# Reading a minibinder's interface with acyl carrier protein

The binder covers a mostly helical surface of a eukaryotic acyl carrier protein, where a small hydrophobic patch lies among acidic side chains.

Target sequence: MASALRGALLCHLRVPVALSRSNWDPLGSVARFMSSGHDDHLTKEEVIHRVLDVVKSFPKVDPSKVTPDVHFQKDLGLDSLDSVEIVMALEEEFKLEIPDKEADKIDSCNLAIEYIHNHPLAS

Starting binder, 88 residues: SHRLERLFRRVRRLIEEQAENPKEVYEILKREMRKILREINQTRDGKEREELIEELSALAEFAEEVKGEPPERVLPLLERRIRRARQQ

Predicted complex (target, then binder):
Amino acid sequence: MASALRGALLCHLRVPVALSRSNWDPLGSVARFMSSGHDDHLTKEEVIHRVLDVVKSFPKVDPSKVTPDVHFQKDLGLDSLDSVEIVMALEEEFKLEIPDKEADKIDSCNLAIEYIHNHPLAS
Amino acid sequence: SHRLERLFRRVRRLIEEQAENPKEVYEILKREMRKILREINQTRDGKEREELIEELSALAEFAEEVKGEPPERVLPLLERRIRRARQQ
């Protein structure tokens, strides 16, 4: 059940890209220097790509329907357990523990992307 | 079964205490499924793991049955699940 997202490839997925992100600080070249593609900040584009890949990996999901704003149940036809499993898979992908109150509310890719991108510990 | 009865009694209490609308019912049900799934991932004993999977399946089925329903519609259905579980 849960092992489909775990495998030898997980080690490779975490080494190079966990270093990144672009955030738009209004004046801080220091913050941009610290976050330039080689650090532990994730760009929104990287978060989008990885969230979509996780969602596309689910057997019931039609990959052609997966967009950055897709709703898990309304647009992809997933049931409640599917949406719970997706959020838990996202926790594993980004090495997060999402509090229950926040996880309960994540019912779409855009909500997942926003939560993860704004999370200081996402990697 | 005793485990299913305990599960649905806990869910009934949570919904009675915390849910005022269909969205809040749904969030409670997802949270409980998340807890059980987390326990499954942490459990190595095959018998205990199978019992947890049975609980998760029953809760997921219930969540689909009551999808979109307000607490006043859900609570009677929970009571039926509790009675059925008690008689097993």

The target's Leu81, Val84 and Met88 form the patch, bordered by Asp79, Glu91, Glu92, Asp100 and Asp104. The binder's second and third helices face it. All structures and binding outcomes here are computed predictions, not measurements.

Replacements are always in the binder, and each trial is compared with the baseline, the best design so far.

## The patch and its borders

Trial 1: What follows from I53R/E64L in helix 3, where Ile53 has no steady target contact and Glu64 hydrogen-bonds to target Ser80?

Prediction: Binding is much weaker, with no reliable placement of the binder. Leucine cannot make side-chain hydrogen bonds, which may contribute.

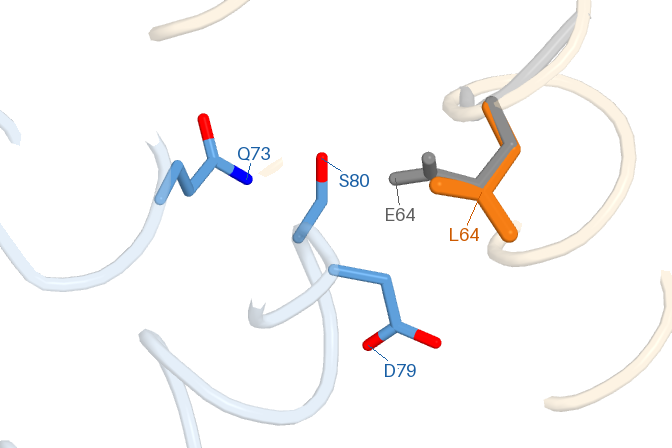
E64L is overlaid on the baseline pose near target Asp79 and Ser80, with the old side chain gray, the new orange and target residues blue. These views use one predicted model apiece and draw its polar contacts as dashes; only those that persist from model to model count as bonds in the text.

Trial 2: In helix 2, Arg34 touches the patch and pairs with target Glu91 and Asp100, while Lys35 grazes Asp100. How does R34I/K35Y fare?

Prediction: It is far less likely to bind, by the model, and finds no convincing pose. Losing two positive charges beside an acidic surface could be responsible.

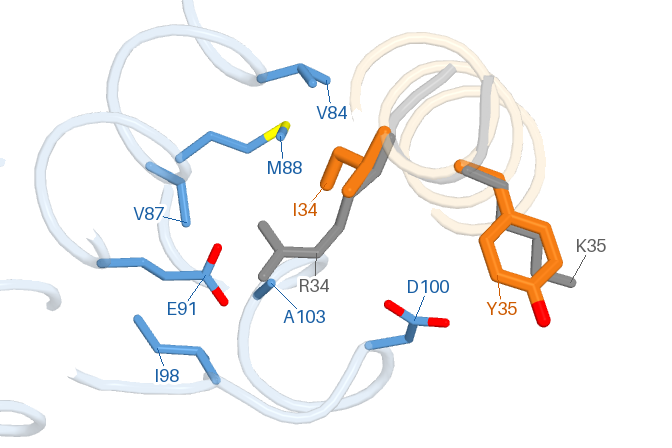
R34I/K35Y is overlaid near target Val84, Met88, Glu91 and Asp100.

Trial 3: What about N41L/E64S, given that Asn41 brushes target Met88 and Glu64 bonds to target Ser80?

Prediction: The pair is computed to be strongly unfavorable, leaving the pose uncertain. Serine, like leucine, may fail to reproduce Glu64's hydrogen bonds, though neither is tested alone.

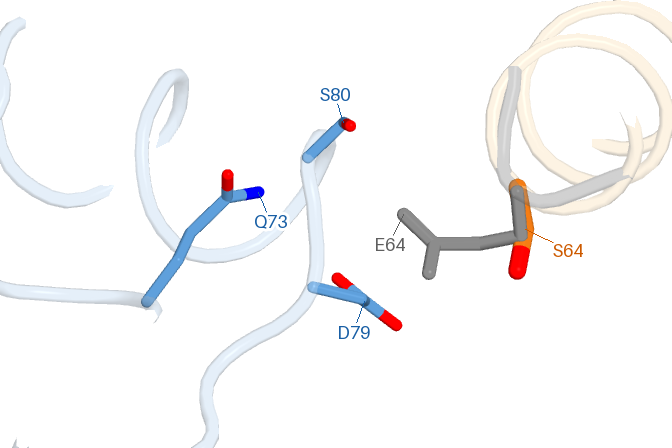
E64S is overlaid near target Asp79 and Ser80.

Trial 4: Lys30 lies against target Val84 and bonds to the backbone of Asp104; Lys47 has no lasting target contact. What does K30Q/K47E do?

Prediction: It boosts binding and becomes the baseline. Gln30 keeps only the Val84 contact, while binder Arg38 gains target Met88 and binder Lys67 bonds to target Gln73. These shifts may help, but neither replacement can be credited separately.

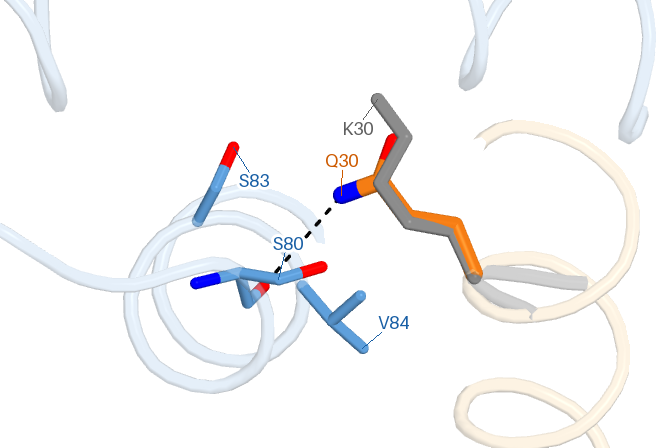
K30Q is shown in the new pose near target Ser80 and Val84.

Trial 5: And I40G/K67I, where Ile40 has no steady target partner and the loop residue Lys67 bonds to target Gln73?

Prediction: This is a much poorer binder, without a dependable pose. Glycine may destabilize helix 2, and isoleucine cannot keep the hydrogen bond.

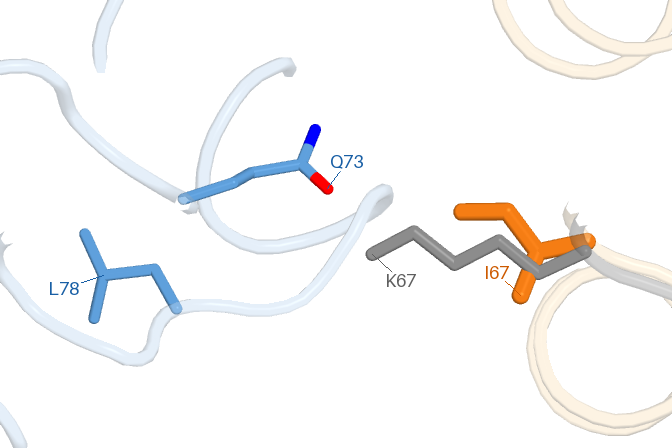
K67I is overlaid near target Gln73 and Leu78.

Trial 6: Arg31 forms a salt bridge with target Asp104, and Met33 rests on target Ser80, Leu81 and Val84. What comes of R31Q/M33K?

Prediction: Binding diminishes sharply, and no clear pose emerges. Burying a charge on the patch while removing a salt bridge is probably costly.

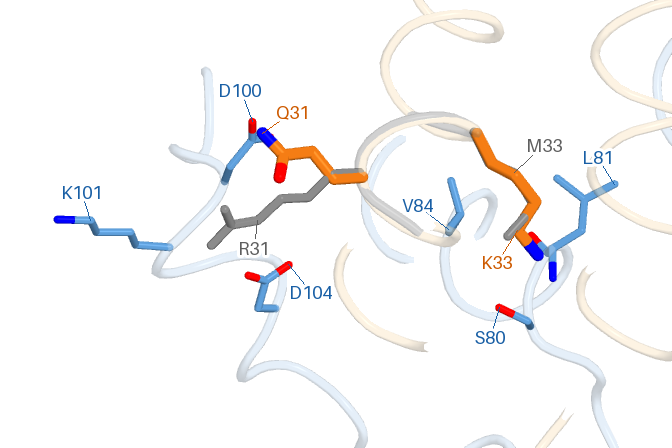
R31Q/M33K is overlaid near target Leu81, Val84 and Asp104.

## The periphery of helix 3

Trial 7: Does I53N/E54S matter, when Ile53 and Glu54 only skim target Leu9 and Arg6, respectively?

Prediction: Binding is about the same, and the baseline stays. Neither new residue holds a target contact, suggesting those glancing touches contribute little.

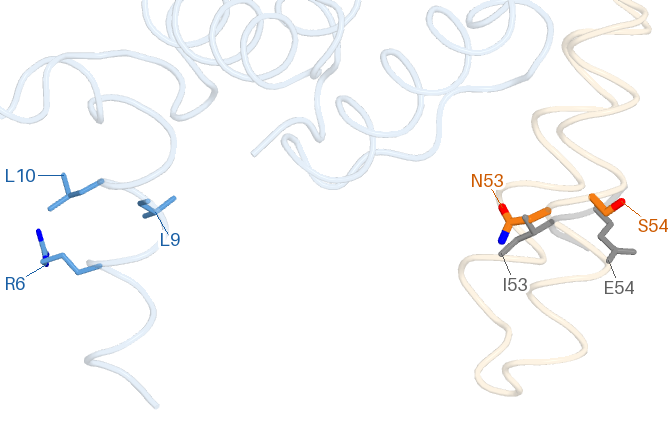
I53N/E54S is shown with target Arg6, Leu9 and Leu10.

## The middle of helix 2

Trial 8: Met33 and Arg34 both cover target Val84, and Arg34 now pairs with target Asp100 and Asp104. How does M33A/R34I compare?

Prediction: It binds far more weakly and cannot be placed with confidence. The likely cost is reduced cover over the patch together with lost salt bridges.

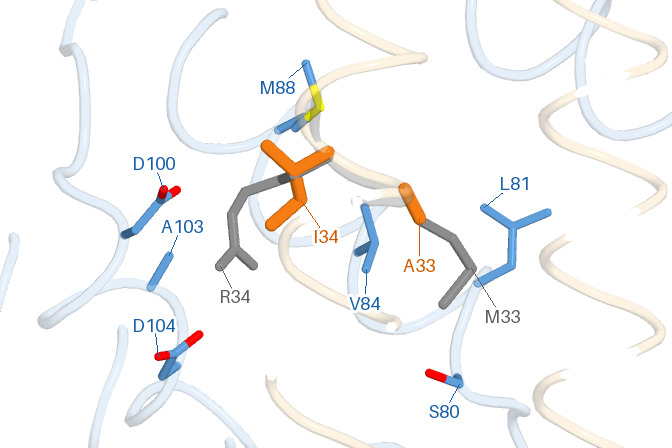
M33A/R34I is overlaid near target Leu81, Val84, Asp100 and Asp104.

Trial 9: With Met33 on the patch and Arg38 against target Met88, what happens with M33Q/R38M?

Prediction: The change is strongly unfavorable, and the pose is unresolved. Glutamine approaches methionine's size but is polar, so it may suit the patch poorly; Arg38's charge also goes.

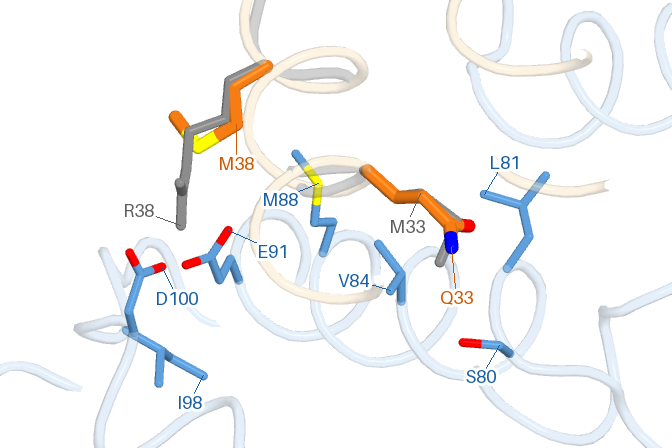
M33Q/R38M is overlaid near target Leu81, Val84 and Met88.

Trial 10: Glu27 sits near the like charge of target Asp104, one of Arg34's partners. Where does E27Q/R34Y lead?

Prediction: The variant is much less likely to bind and lacks a trustworthy pose. Any relief from repulsion seems outweighed by exchanging arginine for a bulky, neutral ring.

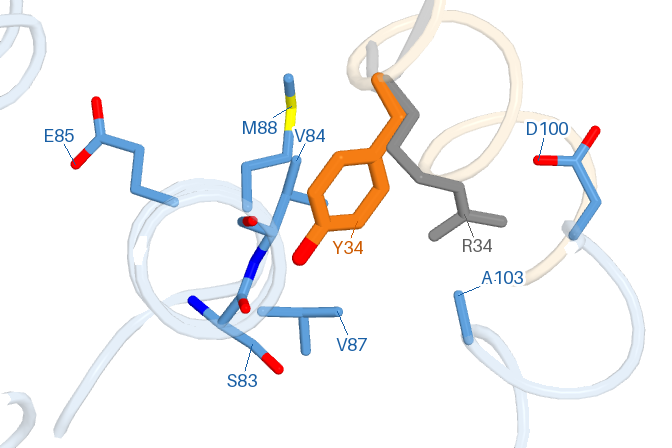
R34Y is overlaid near target Val84, Met88 and Asp100.

Trial 11: What if the same Arg34 replacement comes as R34Y/E50D, where Glu50 has no regular target contact?

Prediction: Binding again falls steeply, with no settled pose. The shared tyrosine is the likeliest cause.

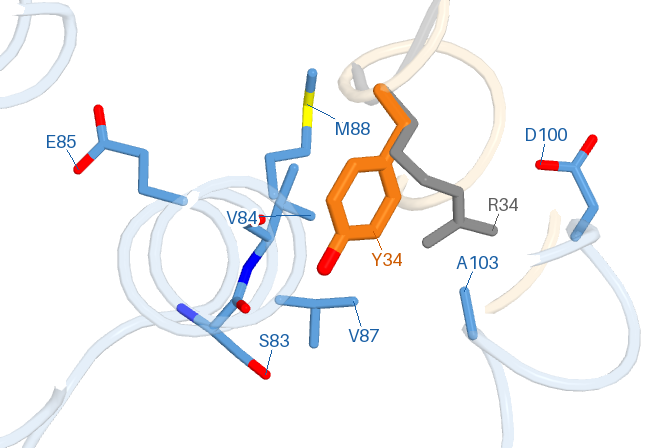
R34Y is overlaid beside target Val84, Met88 and Ala103.

## Helix 2 along the polar rim

Trial 12: Glu27 still lies beside target Asp104, and Gln30 touches target Val84. What does E27N/Q30K bring?

Prediction: It binds more tightly and is carried forward. Asn27 touches Asp104 without a negative charge, and the restored Lys30 bonds to that residue's backbone. Binder Tyr26 also gains a hydrogen bond to target Ser80. Better charge matching plausibly explains the improvement.

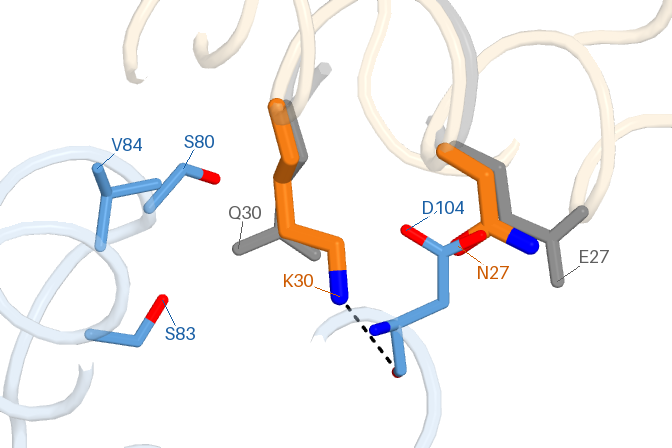
E27N/Q30K is shown with target Val84 and Asp104.

Trial 13: Tyr26 hydrogen-bonds to target Gln73 and Ser80, while Asn41 just reaches target Met88 and Glu92. How about Y26E/N41K?

Prediction: The pair is favorable and enters the baseline. Glu26 only grazes Gln73, but Lys41 forms a salt bridge with Glu92, and binder Lys30 moves its hydrogen bond from target Asp104 to Gln73. The added charge pair may outweigh the lost tyrosine contacts.

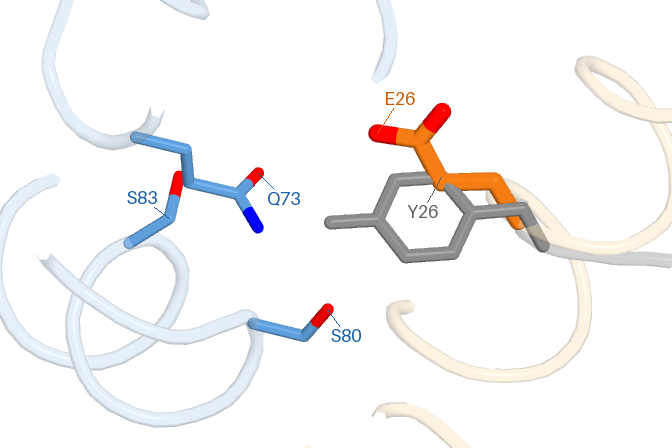
Y26E is shown with target Gln73, Ser80 and Ser83.

Trial 14: What results from E26K/R34L, with Glu26 brushing target Gln73 and Arg34 bridging target Asp100 and Asp104?

Prediction: Binding is greatly diminished. Lys26 still brushes Gln73, and Leu34 touches the patch and both aspartates without salt bridges. Binder Met33 loses target Val84, and binder Lys30 loses its Gln73 bond, so the cost may be spread across the interface.

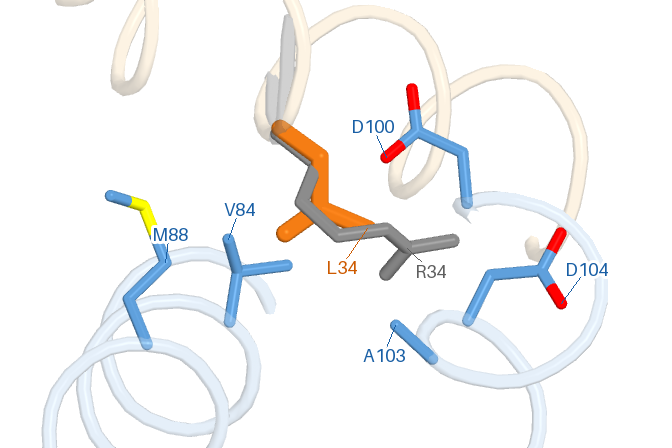
R34L is shown in the new pose near target Val84, Asp100 and Asp104.

Trial 15: Arg31 pairs with target Asp104, and Arg38 now with target Glu91. What is the effect of R31V/R38M?

Prediction: It makes a far poorer binder. Val31 touches target Asp100 and Asp104, while Met38 scarcely reaches target Met88. Binder Arg34 picks up Glu91 but leaves the patch, apparently a poor exchange for two salt bridges.

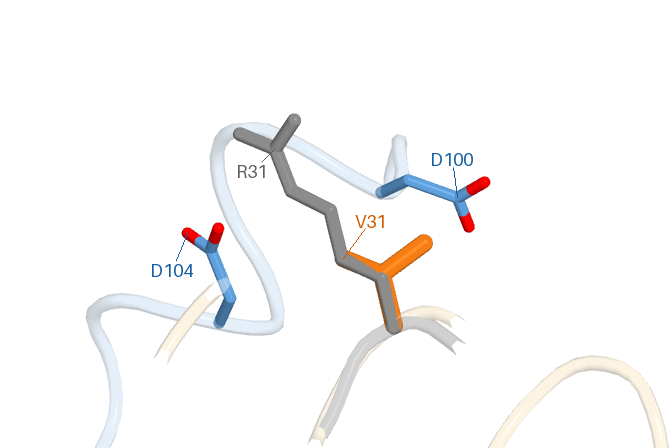
R31V is shown in the new pose near target Asp100 and Asp104.

## Where patch and rim meet

Trial 16: Met33 spans target Ser80, Leu81 and Val84, and Lys67 now only skims target Gln73. How does M33A/K67Q do?

Prediction: It binds much more weakly. Ala33 hardly reaches Leu81, Gln67 holds no target contact, and binder Leu56 loses Leu81. Alanine is probably too small to cover the patch.

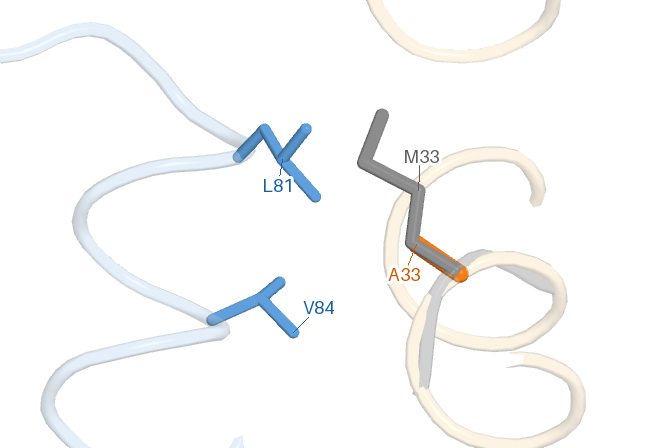
M33A is shown in the new pose near target Leu81 and Val84.

Trial 17: Asn27 touches target Asp104, and Arg34 pairs with both it and Asp100. What should we expect of N27K/R34E?

Prediction: Binding is far less likely, and no credible pose appears. Glutamate at 34 would presumably repel both aspartates.

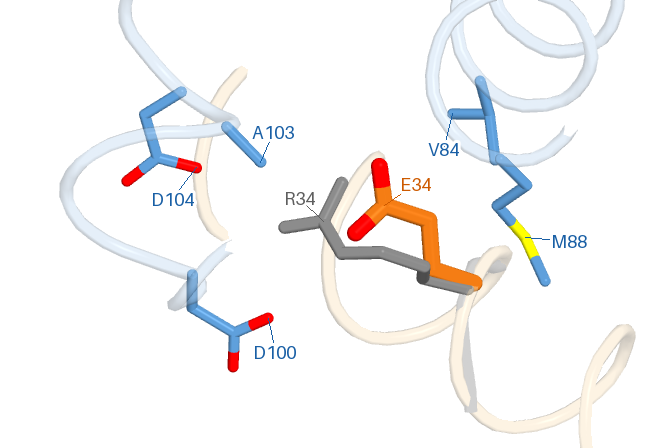
R34E is overlaid near target Val84, Asp100 and Asp104.

Trial 18: Lys23 bonds to the backbone of target Asp104, while Arg34 holds its two salt bridges. What about K23R/R34I?

Prediction: Binding is essentially unchanged, so the baseline is kept. Arg23 grazes target Lys105 and Asp107, and Ile34 lies against target Val84, Asp100, Ala103 and Asp104. Packing can apparently substitute for Arg34's salt bridges in this setting. The contacts do not clearly explain why the earlier isoleucine and leucine variants fare so differently.

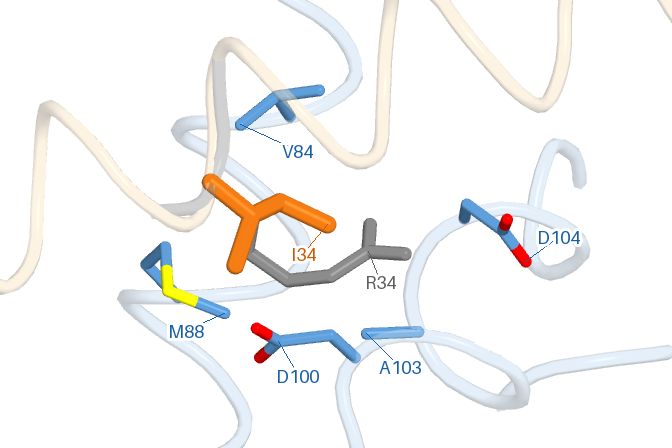
R34I is shown in the new pose near target Val84, Asp100, Ala103 and Asp104.

Trial 19: Asn27 rests on target Asp104, and Lys30 bonds to target Gln73 while touching Ser80 and Val84. What does N27D/K30L change?

Prediction: It is strongly unfavorable. Leu30 keeps the packing but loses the hydrogen bond, and Asp27 puts a negative charge beside Asp104. Either could contribute.

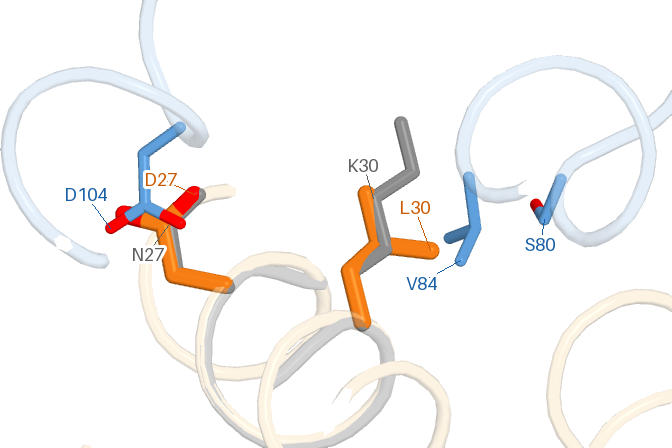
N27D/K30L is shown in the new pose near target Ser80, Val84 and Asp104.

## The whole interface

The best design comes from trial 13. It carries Y26E/E27N/N41K/K47E and is predicted to bind far more tightly than the start.

Final binder: SHRLERLFRRVRRLIEEQAENPKEVENILKREMRKILREIKQTRDGEEREELIEELSALAEFAEEVKGEPPERVLPLLERRIRRARQQ

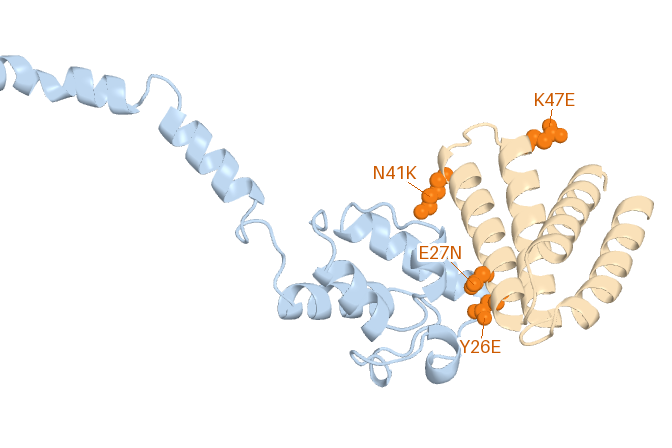
The final complex shows the target in pale blue and the binder in pale orange, with side chains that differ from the start as orange spheres.

The predictions favor a hydrophobic center: binder Met33 over target Leu81 and Val84, supported by binder Leu37, Leu56 and Ala60. Around it they favor long, positive side chains, with Arg31 and Arg34 facing target Asp100 and Asp104, Arg38 facing target Glu91, and Lys41 facing target Glu92. A neutral Asn27 beside target Asp104, Lys30 reaching target Gln73 and Glu64 bonding to target Ser80 round out the preferred arrangement.

Because replacements come in pairs, single-position lessons remain inferences. The predictions discourage small or polar residues at binder position 33, acids at 27 or 34, and removing Glu64's hydrogen bonds. Arginine is the most dependable choice at 34, although isoleucine is tolerated in one combination.